# An antibody Fv against a Spirosoma DUF2158 protein

The target is a DUF2158 domain-containing protein from Spirosoma.

Target sequence: METAQTQFQPGDHVTVLDGGPPMIVKSTKEGGRIVTCAPIQEEHGGEQDYDATKLTKLDSQQGDQK

Starting Fv, numbered sequentially along each chain: VH: EVQLQESGPSLVKPSQTLSLTCSVTGVSITLHFWNWIRKFPGNKFEYMGYIVNPRRIDYNPSLKSRISFTRDTSKNQFYLKLNSVTTEDTATYYCAIEYLEIWGAGTTVTVSS VL: DVVMTQSPVSLPVSLGDQASISCRSSQSLTDSFGHNYLHWFLQKPGQSPKLLIYKASNRYSGVPDRFSGSGSGTDFTFKISRVEAEDLGVYFCFQAENLPKTFGGGTKLEIK

Structure prediction before any mutation:
């Protein structure tokens, strides 16, 4: 099986493929398998952990600025 | 405000390829991931899959042999192709952003001889 | 595929009533970190679906607080505390935890 592994770093803007508002990476654990994220807007809650395979970087989707 | 709009043929003959376009305004498609969903007669929805970028695409296994997603970042559009259609592919097709918080208006496609 | 079973199929109400809709899944929708990937939508005739509740209990932006959701694992509930005429239509649950992502069969909220 082929799985693309995305390396996440603190400060990365991410979204969850299964759903939810955009988040910022705070830290990683277990060699990057577990990613601690917080919603960009504080009213959406605090830090929570996610499986790295459920996340995608918003920055990795760059295109032209209009 | 983010807006999505589906376009394509309203009538397709069996065995042909259905091609649909989702046009996006208000945001760059490179900053999100994008979904296709269809609704059959009788209120039955089927999630068809998503595209993040050309290297990260997920298809519903029931469609995987017939379906492909692509995008054109310069036109801010993403696309659905569904090969070898039958009357069972008659549905309203929707595109949607990320966790389906915003949908297009939908386009009804009839597969008929 | 994960089967999503909604009940009731049809829910006749009077305006001002509380409405309650159940969604049960054939597999858990809760991941190992406690996230519940179950969302609720409303589709009115001639309109596209609108997201109401995401991740079981979170109201989407602009959704009135009379709408709420709860549950975990395989059992989820959607409630309207006081039904208004604009709430009429078909409600769908949708799971995004297990592939392929699947919808429930719908619950039609209609006036008695």
């Amino acid at each position: 099986m082929e799985t693309a592994q995305t390396q996440f770093q603190p400060g990365d803007h991410v979204t969850v493929l299964d759903g939810g508002p955009p988040m910022i990476v705070k830290s990683t654990k277990e060699g990057g398998r577990i990613v601690t994220c917080a919603p960009i807007q504080e009213e959406h809650g605090g830090e929570q952990d996610y499986d790295a395979t459920k996340l995608t970087k918003l920055d990795s989707q760059q295109g032209d600025q209009k | 405000e983010v807006q999505l709009q589906e376009s394509g043929p309203s009538l397709v003959k069996p065995s042909q390829t259905l091609s649909l376009t989702c046009s996006v305004t208000g945001v760059s498609i490179t900053l999100h991931f994008w979904n296709w969903i269809r609704k059959f007669p009788g209120n039955k929805f089927e999630y068809m899959g998503y595209i993040v970028n050309p290297r990260r695409i997920d298809y519903n296994p029931s469609l995987k042999s017939r379906i492909s997603f692509t995008r054109d970042t310069s036109k801010n559009q993403f696309y659905l192709k569904l090969n070898s259609v039958t009357t069972e592919d008659t549905a309203t097709y929707y595109c949607a952003i990320e966790y389906l918080e915003i949908w297009g208006a939908g386009t009804t496609v009839t597969v008929s001889s | 595929d994960v089967v999503m079973t909604q009940s009731p199929v049809s829910l006749p109400v009077s305006l001002g009533d509380q409405a309650s809709i159940s969604c049960r899944s054939s597999q858990s929708l809760t991941d190992s970190f406690g996230h519940n990937y179950l969302h609720w939508f409303l589709q009115k005739p001639g309109q596209s679906p609108k997201l109401l509740i995401y991740k079981a209990s979170n109201r989407y932006s602009g959704v009135p607080d009379r709408f709420s959701g709860s549950g975990s694992g395989t059992d989820f509930t959607f409630k309207i505390s006081r039904v208004e005429a604009e709430d009429l239509g078909v409600y769908f649950c949708f799971q995004a935890e297990n592939l392929p992502k699947t919808f429930g069969g719908g619950t039609k909220l209609e006036i008695k």

All structures and changes in binding described here come from prediction, not experiment.

## CDR-H3 and the target's glycine loop

The first candidate, heavy E98N, is predicted to strengthen binding. The glutamate hydrogen-bonds to target T15, whereas the asparagine lies against target G20. Heavy T30, H32 and R56 gain contact with target D59, P22 and T56, respectively, while heavy R56 and light H39 each lose a hydrogen bond to the target backbone. A shorter, neutral side chain may sit more easily beside a loop that carries the acidic target D18. This candidate becomes the running best.

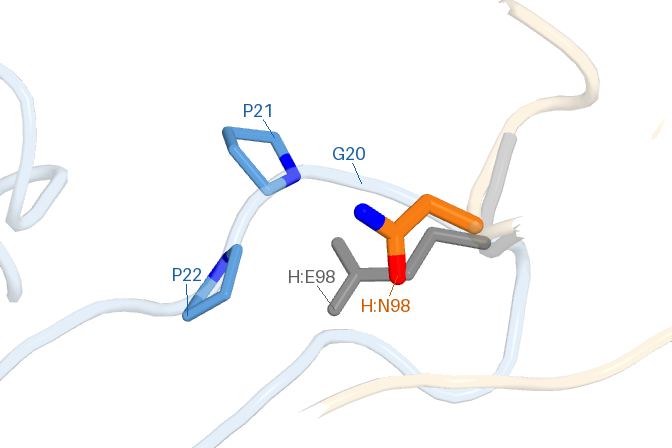
Heavy E98N near target G20, P21 and P22, with the old binder overlaid on the new pose, the old side chain gray, the new one orange and target residues blue. Dashes in these pictures mark polar contacts in a single prediction; some don't hold up in repeat predictions, and the text doesn't count them.

## The faces of CDR-H1, CDR-H2 and CDR-L1

Heavy F33L+R56D is disfavored by the calculation. In CDR-H1, the phenylalanine covers target T15 and L17, but the leucine reaches only T15. In CDR-H2, the arginine lies along target L17 and T56, while the aspartate only hydrogen-bonds to T56. Both substitutions withdraw from target L17, so lost hydrophobic burial is a plausible cause.

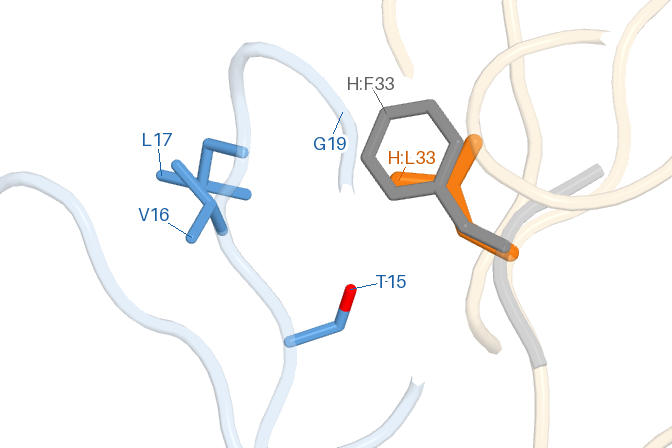
Heavy F33L with target T15, V16, L17 and G19.

Heavy S28L leaves predicted binding essentially unchanged. The serine only grazes target Q61, and the leucine finds no lasting partner. Extra hydrophobic surface seems to earn nothing at this edge of CDR-H1, and the serine stays.

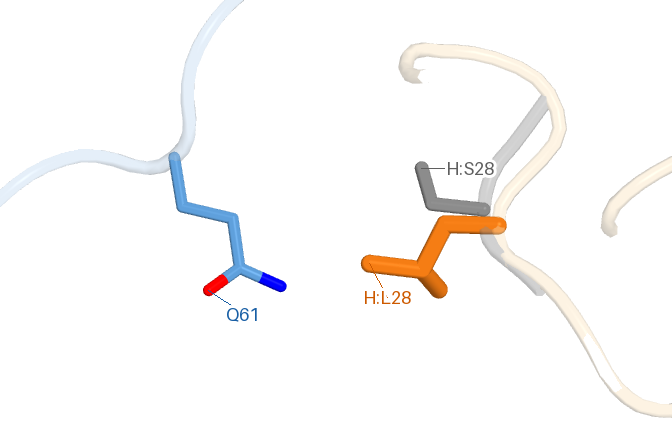
Heavy S28L with target Q61.

With light Y37R, the model makes binding far less likely. The CDR-L1 tyrosine rests on target V16 and D18, but the arginine scarcely reaches either. The pose shifts, separating heavy F33 from target T15 and light A96 from target D18, and breaking the hydrogen bond from light K101 to the target L17 backbone. A positive charge near an aspartate looks attractive, yet no salt bridge forms, and the long charged side chain may be hard to accommodate.

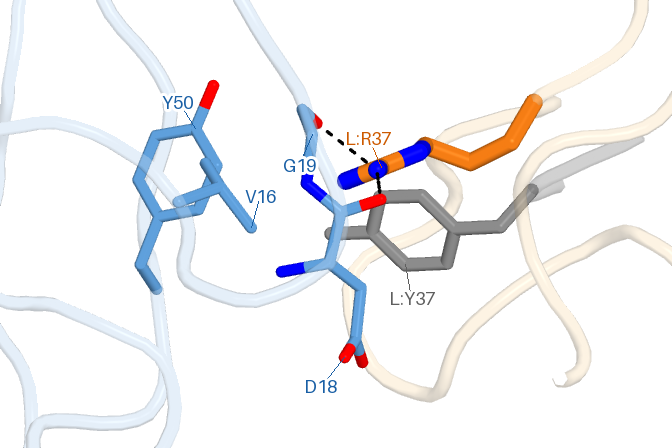
Light Y37R with target V16, D18, G19 and Y50.

Heavy F33N is predicted to weaken binding. The ring's firm contact with target T15 and L17 gives way to a faint brush against T15, V16 and L17. A small polar amide is probably a poor cover for this largely nonpolar patch.

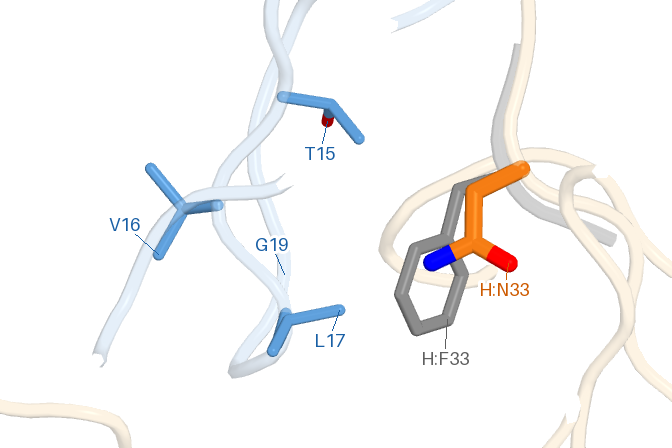
Heavy F33N with target T15, V16, L17 and G19.

The calculation strongly disfavors heavy T30D+R56Y. Heavy T30 touches target D59 and shares a backbone hydrogen bond with it, whereas the aspartate bonds to target S60 instead. The tyrosine keeps the arginine's contact with target T56 but not with L17, and heavy Y50 loses L17 too. Either uncovering that leucine or placing an acid near target D59 could be responsible.

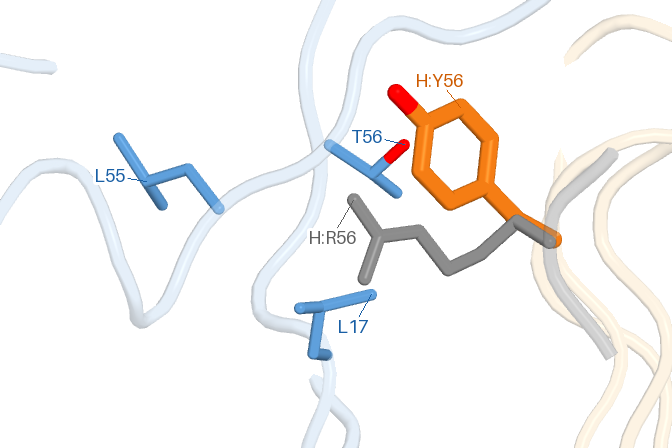
Heavy R56Y with target L17, L55 and T56.

Heavy F33L+R56E is more likely to bind, by the model. The leucine again touches only target T15. The glutamate, however, preserves the arginine's contacts with target L17 and T56 and adds a hydrogen bond to T56, although light K101 loses one to the target D18 backbone.

This candidate differs from heavy F33L+R56D by a single methylene. That extra length apparently lets the side chain shelter target L17 while its carboxylate bonds to T56. The comparison favors glutamate over aspartate but does not show whether the leucine itself helps. Both substitutions join heavy E98N in the running best.

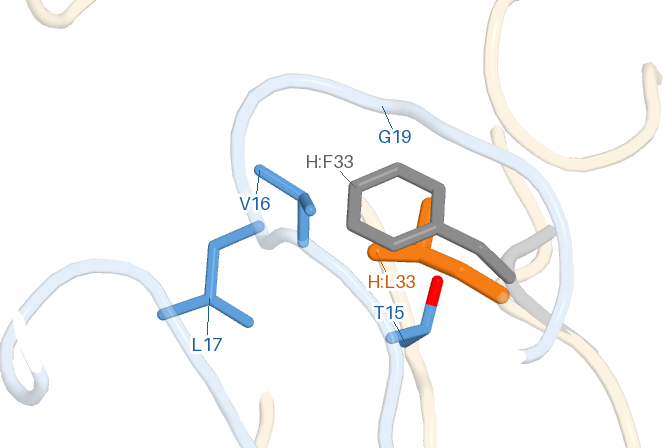
Heavy F33L with target T15, V16, L17 and G19.

## CDR-H1 and the target's C-terminal stretch

Predicted binding weakens with heavy T30E+H32M. The threonine's contact with target D59 dwindles to a glancing approach by glutamate to L58 and D59, while methionine meets target P22 much as histidine does. As with heavy T30D, an acid near target D59 may be repelled, but neither acidic substitution is tested alone.

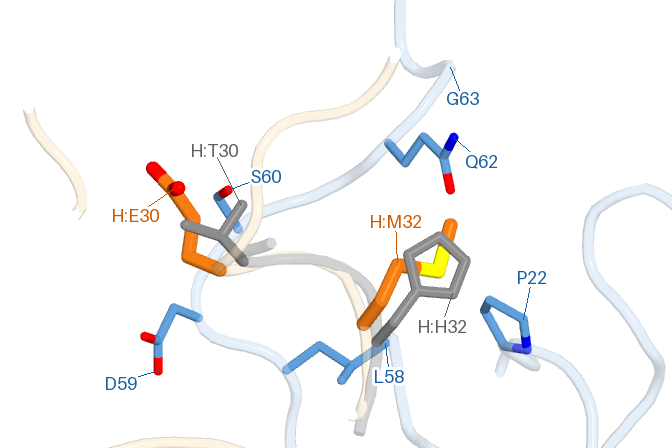
Heavy T30E+H32M with target P22, L58, D59, S60, Q62 and G63.

Heavy L31R makes no appreciable difference to the prediction. The leucine touches target S60, while the arginine hydrogen-bonds to target Q61 and forms a salt bridge with D64, which also gains a bond from heavy S28. Meanwhile, heavy L33 loses target T15, and light H35 loses its close fit against target Q48. These losses may offset the gains, or polar bonds to a probably flexible tail may be worth little. The leucine is retained.

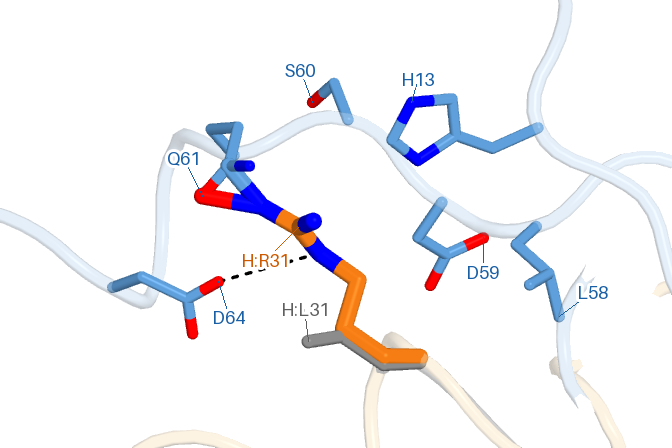
Heavy L31R with target H13, L58, D59, S60, Q61 and D64.

## The light-chain loops and the patch around target L17

Light A96H is predicted to weaken binding sharply. The CDR-L3 alanine sits against target D18, and histidine keeps that contact while adding a hydrogen bond to its backbone. However, heavy E56 loses its bond to target T56, and light Y37 parts from target V16. The ring may be too bulky here, disturbing more than its new bond repays.

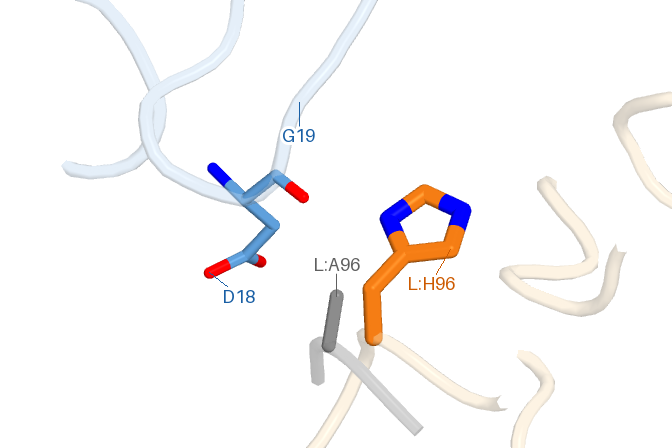
Light A96H with target D18 and G19.

The calculation favors light H35R. Like histidine, arginine hydrogen-bonds to target Q48 and the D49 backbone and leans on Y50, although it fits less closely against Q48. Light E97 gains a backbone hydrogen bond with target K54, while heavy L33, light Y37 and light K101 lose contact with target T15, V16 and D18, respectively. These exchanges do not clearly explain the gain, though a positive charge may suit a strand bearing target D49 and D51. The substitution enters the running best.

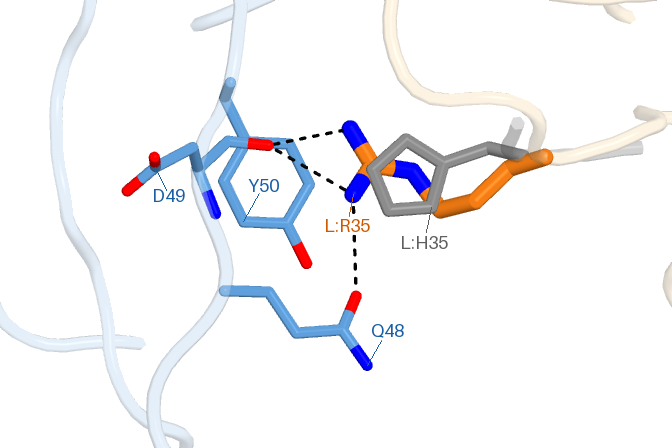
Light H35R with target Q48, D49 and Y50.

Heavy Y50W is much less likely to bind, by the model. The CDR-H2 tyrosine lies on target L17, and tryptophan spans both L17 and T56. Its neighbors rearrange: heavy L33, by now resting on target L17, moves to G19, heavy V52 moves from target T56 to L58, and heavy H32 leaves target P22. Despite a new backbone bond between heavy Y99 and target G19, the larger ring seems to crowd an already well-fitted cluster.

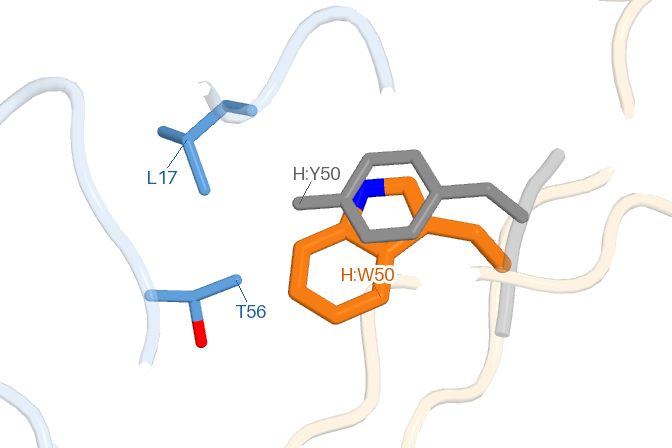
Heavy Y50W with target L17 and T56.

Heavy L33I is disfavored by the calculation. Both isomers touch target L17, but with isoleucine, heavy N98 loses target G20 while light K101 regains target D18. Branching next to the backbone may alter how the neighboring loops settle, which suggests that shape matters here as well as hydrophobicity.

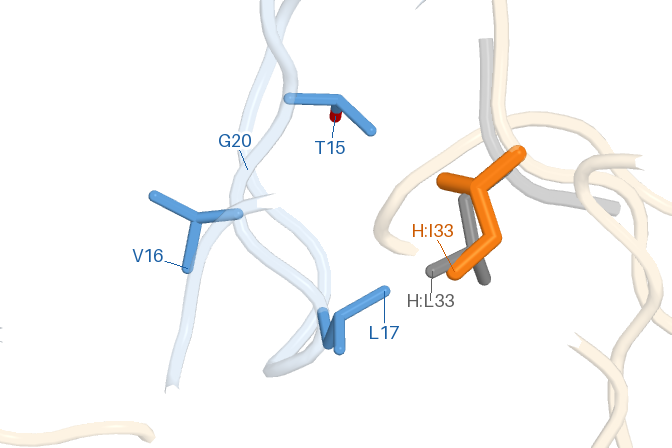
Heavy L33I with target T15, V16, L17 and G20.

Light Y37T is about neutral in the calculation. Threonine maintains the contact with target D18, which is all the tyrosine provides in the running best. The ring therefore seems dispensable, and the earlier result with arginine more likely reflects that residue's charge or shape. The tyrosine stays.

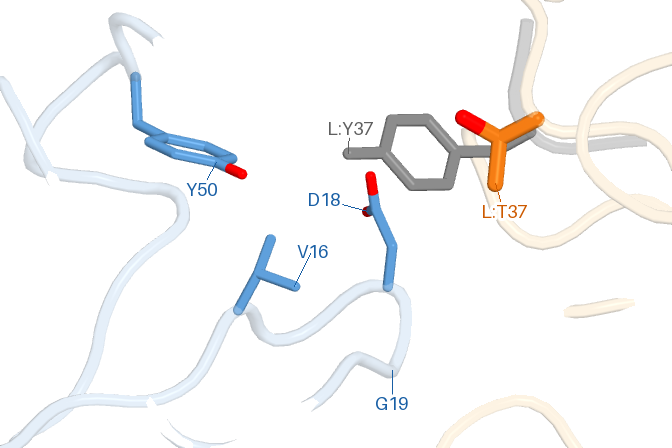
Light Y37T with target V16, D18, G19 and Y50.

Light R35H+A56G is predicted to weaken binding. Histidine restores its earlier contacts with target Q48, D49 and Y50, and neither alanine nor glycine at light 56, in CDR-L2, engages the target steadily. Heavy N98 loses target G20, and light K101 regains target D18. The result agrees with the earlier preference for arginine, although the glycine could contribute by loosening its loop. Neither substitution is kept.

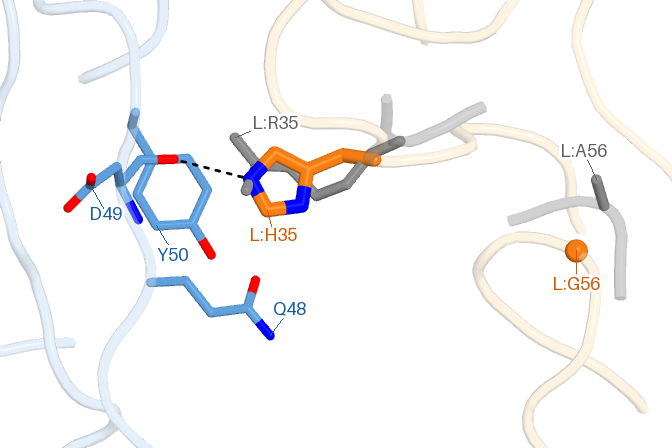
Light R35H+A56G with target Q48, D49 and Y50.

## The interface as a whole

The best design overall carries heavy F33L+R56E+E98N and light H35R. It is predicted to bind far more strongly than the starting Fv, with a confidently modelled interface.

Final sequences: VH: EVQLQESGPSLVKPSQTLSLTCSVTGVSITLHLWNWIRKFPGNKFEYMGYIVNPREIDYNPSLKSRISFTRDTSKNQFYLKLNSVTTEDTATYYCAINYLEIWGAGTTVTVSS VL: DVVMTQSPVSLPVSLGDQASISCRSSQSLTDSFGRNYLHWFLQKPGQSPKLLIYKASNRYSGVPDRFSGSGSGTDFTFKISRVEAEDLGVYFCFQAENLPKTFGGGTKLEIK

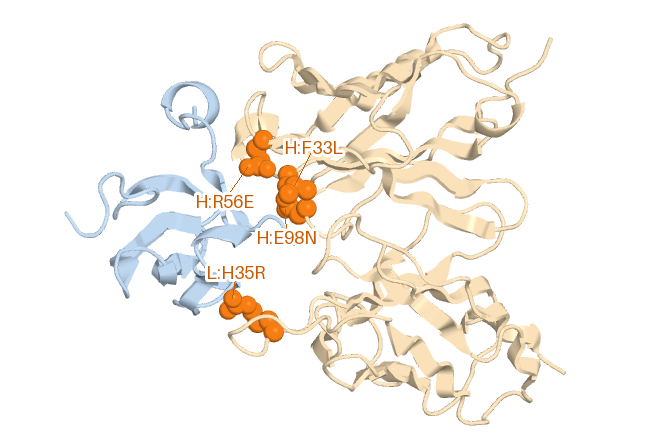
The final complex, with the target pale blue, the binder pale orange and side chains that differ from the start as orange spheres.

The predictions favor a snug cover over target L17, supplied by heavy L33, Y50 and E56. Heavy 33 suits a nonpolar side chain of the right shape, and heavy 50 prefers tyrosine to tryptophan. At heavy 56, glutamate has the reach to touch target L17 while hydrogen-bonding to T56. Against target G19 and G20, the model favors a neutral asparagine at heavy 98, beside heavy Y99.

On the light chain, the calculation prefers arginine at 35, facing target Q48 to Y50, and a small residue at 96, beside target D18. Light 37 accepts tyrosine or threonine. Untested positions also carry the modelled interface: light F33 covers target I34 and D49 to D51, light K101 bonds to the target L17 backbone, and light E97 and heavy R71 form salt bridges with target K54 and D59, respectively.

The predictions argue against arginine at light 37, added bulk at light 96 or heavy 50, asparagine or isoleucine at heavy 33 and, more tentatively, acids at heavy 30. The substitutions tried at heavy 28 and 31, near the target's tail, bring no predicted gain.